Side-chain chemistry of a minibinder against a Kerstersia DUF35 protein

The site on this DUF35 domain-containing protein from Kerstersia mixes nonpolar, polar and charged groups across strands, helices and loops. Covering it means displacing water, which pays off over nonpolar atoms but is costly wherever a polar group is left without a partner.

Target sequence: MPPRLRSGAGLALASGEGLGRLRLQVCQGCGQTQYPPRDVCVHCLDDALDWQDVPQGARLVASTTLHHSHFPYFQARLPWRIATVRLDCGPVAVIHLGDGCRGEPGERLSVTLRRDGGGMAVLFGQPEE

Starting minibinder: GNHNYALFSSFSAEQLRELAELLRENAYSVEEFRFIMEGIRDNFKAAGRYEDVKDVFDEFLNQ

All structures and outcomes here are computed predictions, untested by experiment. Each design adds mutations to the best design so far, and only improvements are carried forward.

The first design puts E38Y/I40K into the second helix of the starting binder, which has no reliable pose to read contacts from. The pair shifts predicted binding unfavorably. The pose remains uncertain, and neither mutation can be singled out.

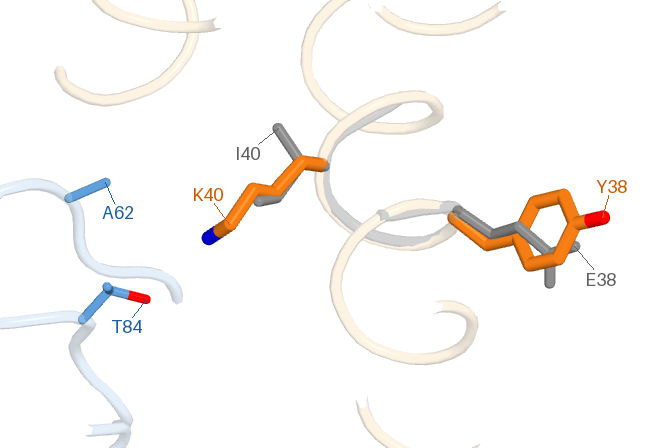
E38Y/I40K near target A62 and T84, with the old binder laid onto the new pose, old side chains gray, new ones orange and target residues blue. Throughout, dashed lines are the polar contacts of just the one model drawn; the description keeps to bonds found in a majority of the models.

N26Q lengthens a first-helix amide whose contacts are likewise unknown. The variant gains predicted affinity and is carried forward. Binder Q26 lies against target Y35 and V94 and hydrogen-bonds to the V94 backbone, so the extra methylene probably brings the amide within reach.

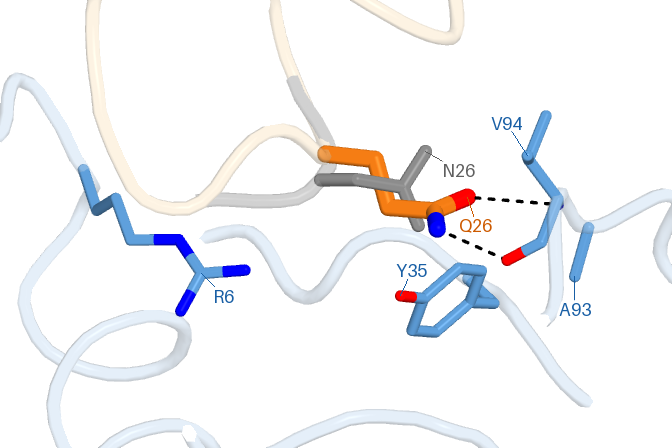
N26Q with target R6, Y35, A93 and V94.

H3N/Y5I alters a binder loop where H3 grazes target E104 and Y5 rests against it. Per the model, the pair probably does not alter affinity. Binder N3 finds no lasting partner and I5 only brushes target P105, suggesting that the old contacts contribute little.

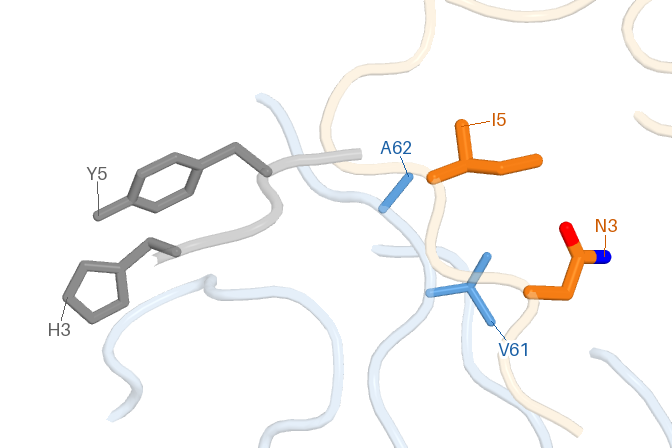
H3N/Y5I near target V61 and A62, with the old binder laid onto the new pose.

L22F enlarges a first-helix leucine nestled against target P36, V92, A93 and V94. The binder bearing it is predicted to fall far short of the best design so far. It has no dependable pose, perhaps because a rigid ring cannot fit where leucine does.

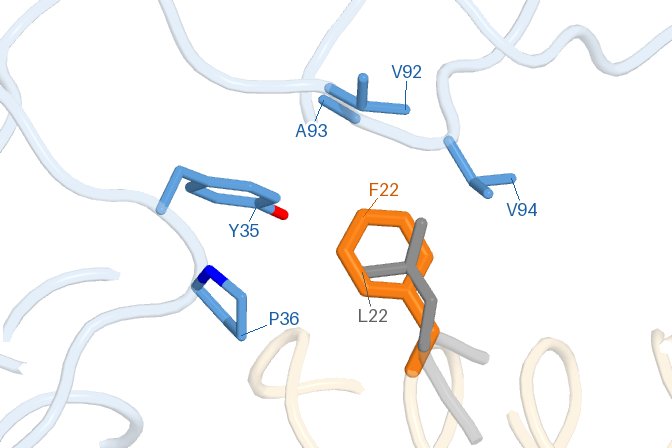
L22F with target P36, V92, A93 and V94.

H3N alone replaces the histidine that grazes target E104. Its computed affinity comes out about even. Binder N3 has no stable contact and binder F8 loses touch with target I82, apparently at little cost.

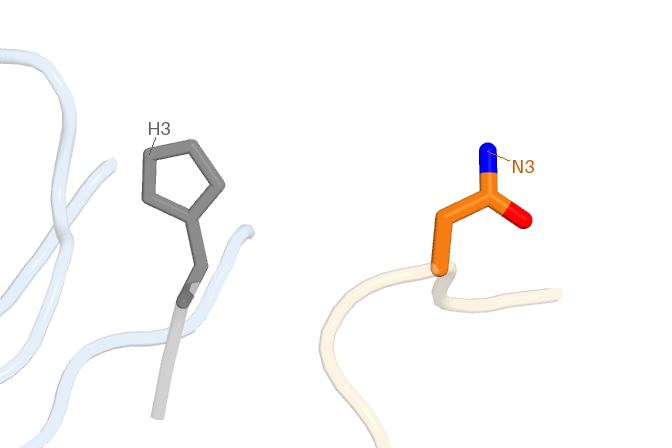
H3N with the old binder laid onto the new pose and no target residue close enough to draw.

E31A/N43L changes the second helix, where E31 leans on target F71 and N43 hydrogen-bonds to target T64. Together they shift modelled binding unfavorably. The pose becomes uncertain. Alanine offers less surface and leucine's side chain cannot hydrogen-bond, so either could be responsible.

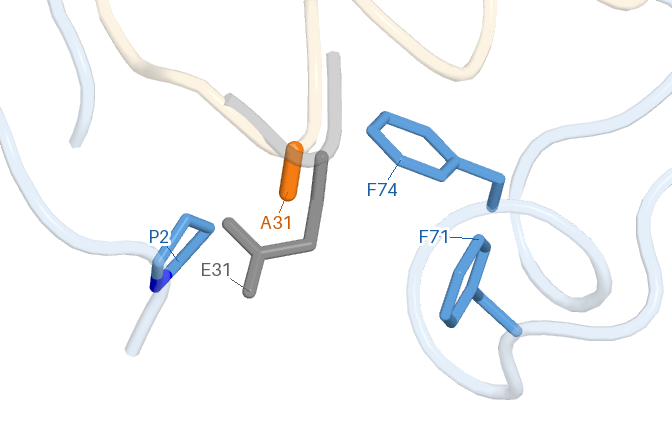
E31A with target P2, F71 and F74.

L22Y puts a phenol in place of the leucine touching target P36, V92, A93 and V94. The variant loses much of its predicted affinity and cannot be placed reliably. As with phenylalanine, aromatic bulk is the likely problem.

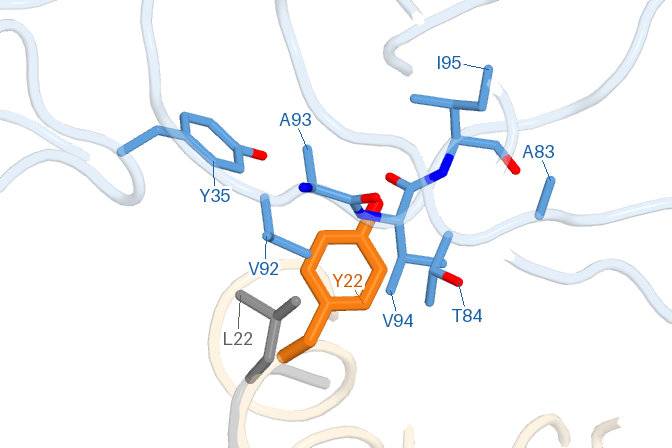
L22Y laid onto the earlier pose, near target Y35, T84, V92 and V94.

Q26E swaps an acid for the amide that meets target Y35 and the V94 backbone. Per the model, this probably lowers affinity. No trustworthy pose remains. Glutamate has similar reach but cannot donate a hydrogen bond to a backbone carbonyl, and its charge may be costly to bury.

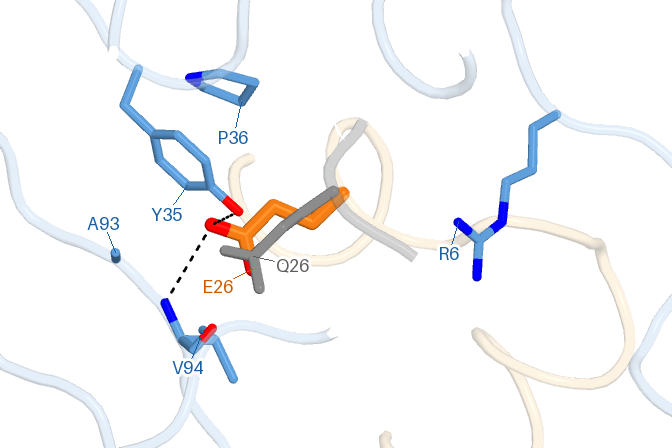
Q26E with target R6, Y35, A93 and V94.

E25W replaces a first-helix glutamate that forms a salt bridge with target R38. This binder underperforms the best design so far in the prediction. Its W25 lies against target P36 and R38, while target Y35 gains packing from binder L22 and a hydrogen bond from binder Q26. These additions seem not to repay the lost charge pair.

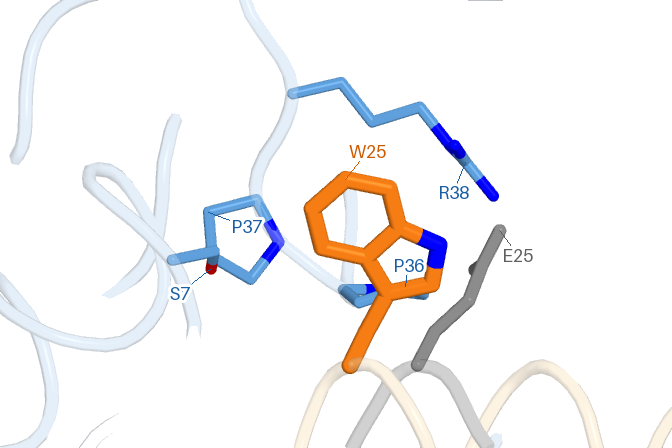
E25W with target S7, P36, P37 and R38.

D42E extends a second-helix acid that just reaches target H68. Its predicted affinity comes out ahead, and the mutation is kept. Binder E42 has no persistent contact, so local chemistry does not explain the gain. A new backbone hydrogen bond between binder F8 and target S63 hints at an indirect effect.

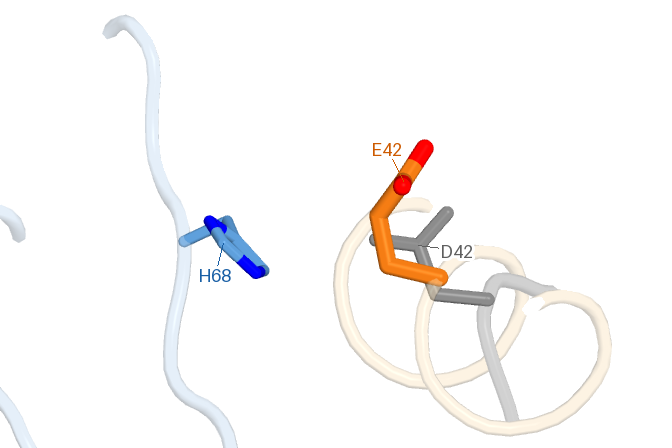
D42E beside target H68.

F35L shrinks a second-helix residue surrounded by target L66, S69, F74, L78 and W80. Placed in the best design so far, it shifts predicted binding sharply for the worse. The pose is no longer well defined, suggesting that leucine cannot fill this largely nonpolar pocket.

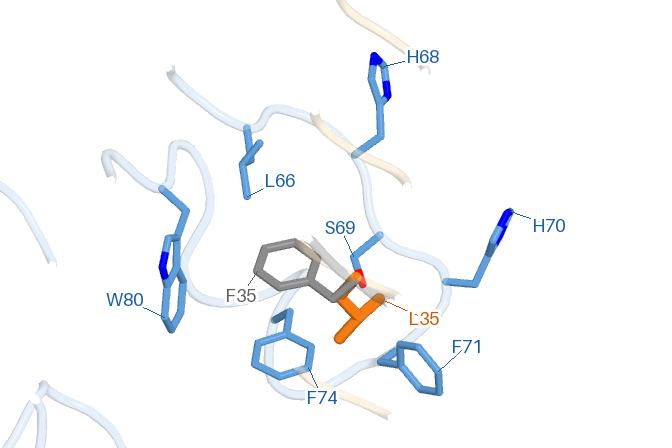
F35L laid onto the earlier pose, near target L66, S69, F74 and W80.

L7H makes a loop residue that skims target S63 more polar. The variant gains modelled affinity and becomes the best design so far. Histidine skims the same residue, so contacts do not explain the gain, though a polar group may suit a position so lightly covered by the target.

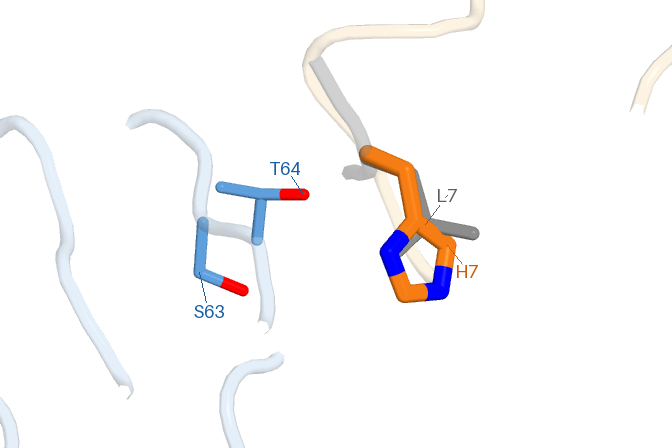
L7H with target S63 and T64.

E31M removes the charge from a residue now resting on target P3 and F71. The model suggests that affinity falls. Methionine touches target F71 and F74, and binder L22 gains packing, but binder Q26 loses its hydrogen bond to the target V92 backbone and its contact with A93. Binder Y28 also leaves target V122, so the whole binder may sit less well.

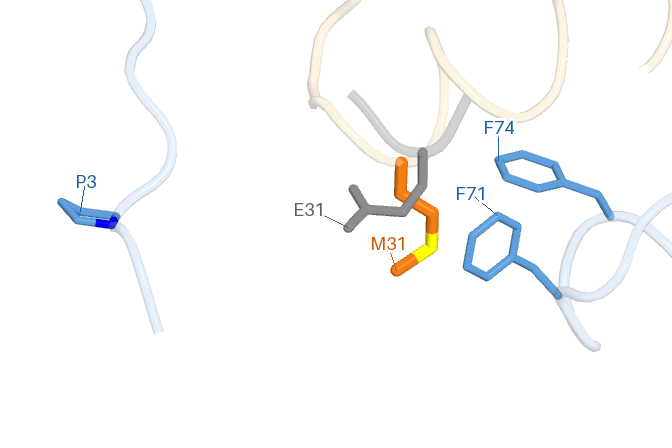
E31M with target P3, F71 and F74.

L19H changes a first-helix leucine in faint contact with target T84. The resulting binder is predicted to trail the best design so far. Histidine meets that threonine more fully, but binder F8 loses target I82. H3N shed that contact harmlessly, so the cost may lie in partly burying a polar ring.

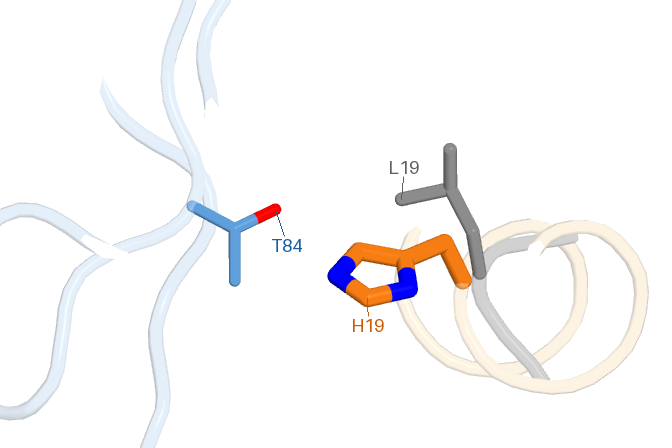
L19H beside target T84.

F35I substitutes a branched side chain for the ring among target L66, S69, F74, L78 and W80. Its computed affinity comes out far behind. Isoleucine reaches only target F71 and F74, and binder Q26 again loses its bond to target V92. Taken with F35L, this suggests that the pocket needs a ring's size and shape as well as hydrophobicity.

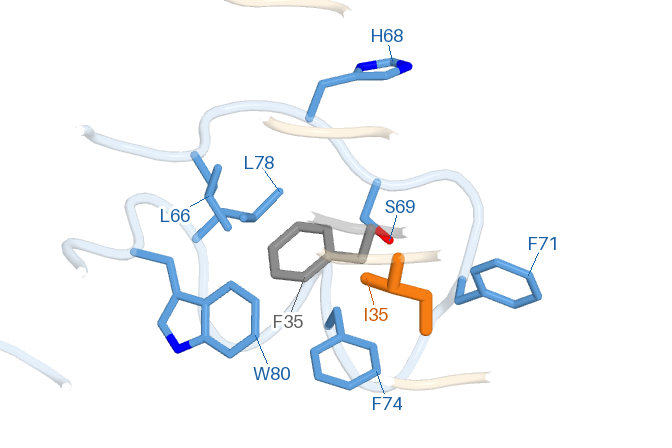
F35I with target L66, F71, F74, L78 and W80.

Y28V trims a loop tyrosine that contacts target M120 and V122 and hydrogen-bonds to the target L123 backbone. It leaves predicted binding about where it was. Valine settles against target G10, while binder F35 picks up target F71 and binder E42 picks up target H68, possibly offsetting the loss. The tyrosine stays.

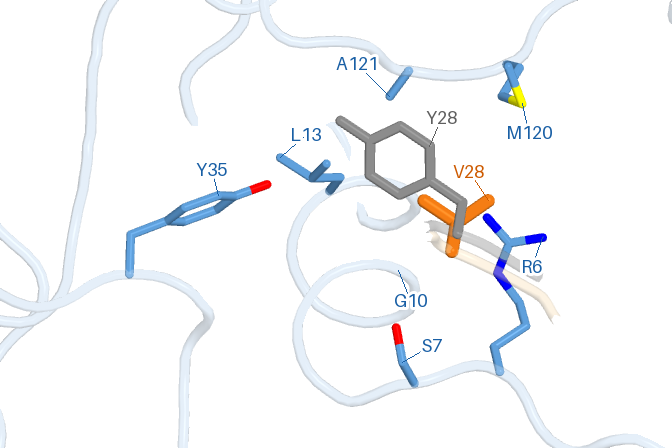
Y28V with target S7, G10, L13 and M120.

H7D/L23I changes the loop histidine skimming target S63 and a first-helix leucine lying on target V94. The variant gains predicted affinity, and both mutations are kept. Binder D7 touches and hydrogen-bonds to target T64, whereas I23 only grazes target V94. Binder R34 and F35 also gain contact with target F71, and binder E38 hydrogen-bonds to target H70. The new bonds may help, but neither mutation is tested alone.

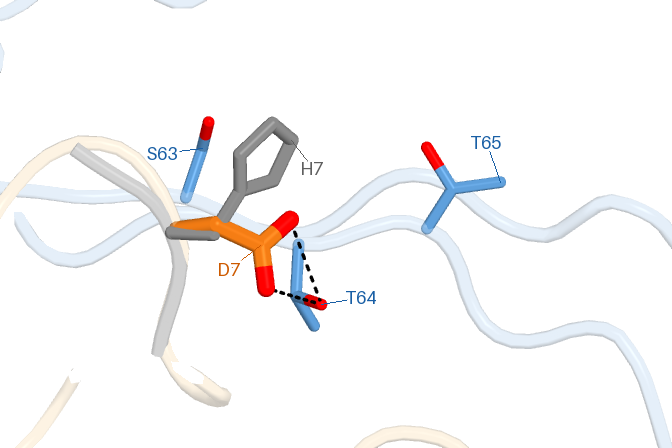
H7D with target S63, T64 and T65.

L22N puts a small amide in place of the leucine now resting on target V94. Per the model, it probably lowers affinity. Asparagine only brushes target V92. Although binder Q26 and Y28 gain contacts with target R6, binder D7 and F8 lose their hydrogen bonds to target T64 and S63. Leucine's nonpolar packing may help seat the wider interface.

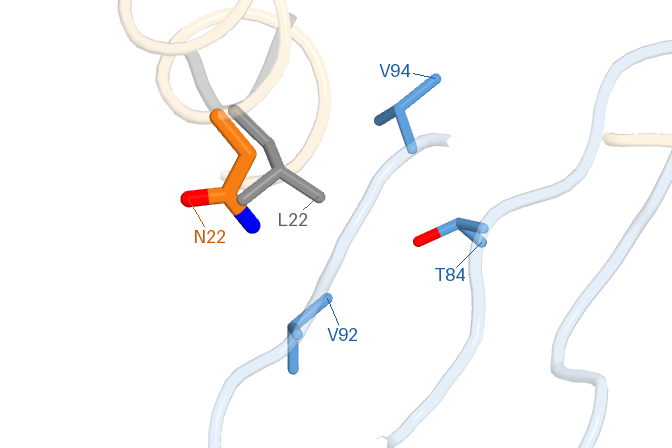
L22N with target T84, V92 and V94.

The best design overall carries L7D/L23I/N26Q/D42E. It is predicted to bind far better than the start, with a confidently modelled interface.

Final sequence: GNHNYADFSSFSAEQLRELAELIREQAYSVEEFRFIMEGIRENFKAAGRYEDVKDVFDEFLNQ

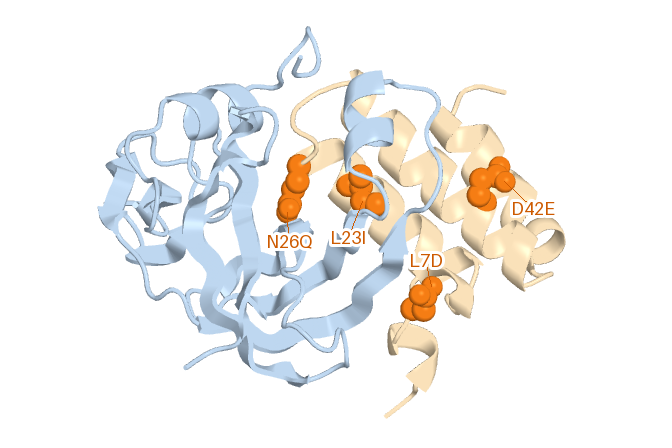
The final complex, with the target pale blue, the binder pale orange and side chains that differ from the start as orange spheres.

The predictions favor phenylalanine at binder position 35 for the pocket around target L66, F74 and W80, leucine at binder position 22 against target V94, and glutamine at binder position 26 to reach the backbone of target V92 and V94. They also favor glutamate at binder positions 25 (paired with target R38), 31 and 42, leucine at 19, and a polar residue at 7, beside the backbone pairing of binder F8 with target S63. Aspartate at binder position 7 is supported only together with I23. Binder positions 3, 5 and 28 tolerate the mutations tried.

On the binder, the predictions argue most strongly against aromatic rings at 22 and smaller aliphatic side chains at 35. They also disfavor a small polar residue at 22, a shorter or acidic one at 26, and trading the charge at 25 or 31 for nonpolar surface.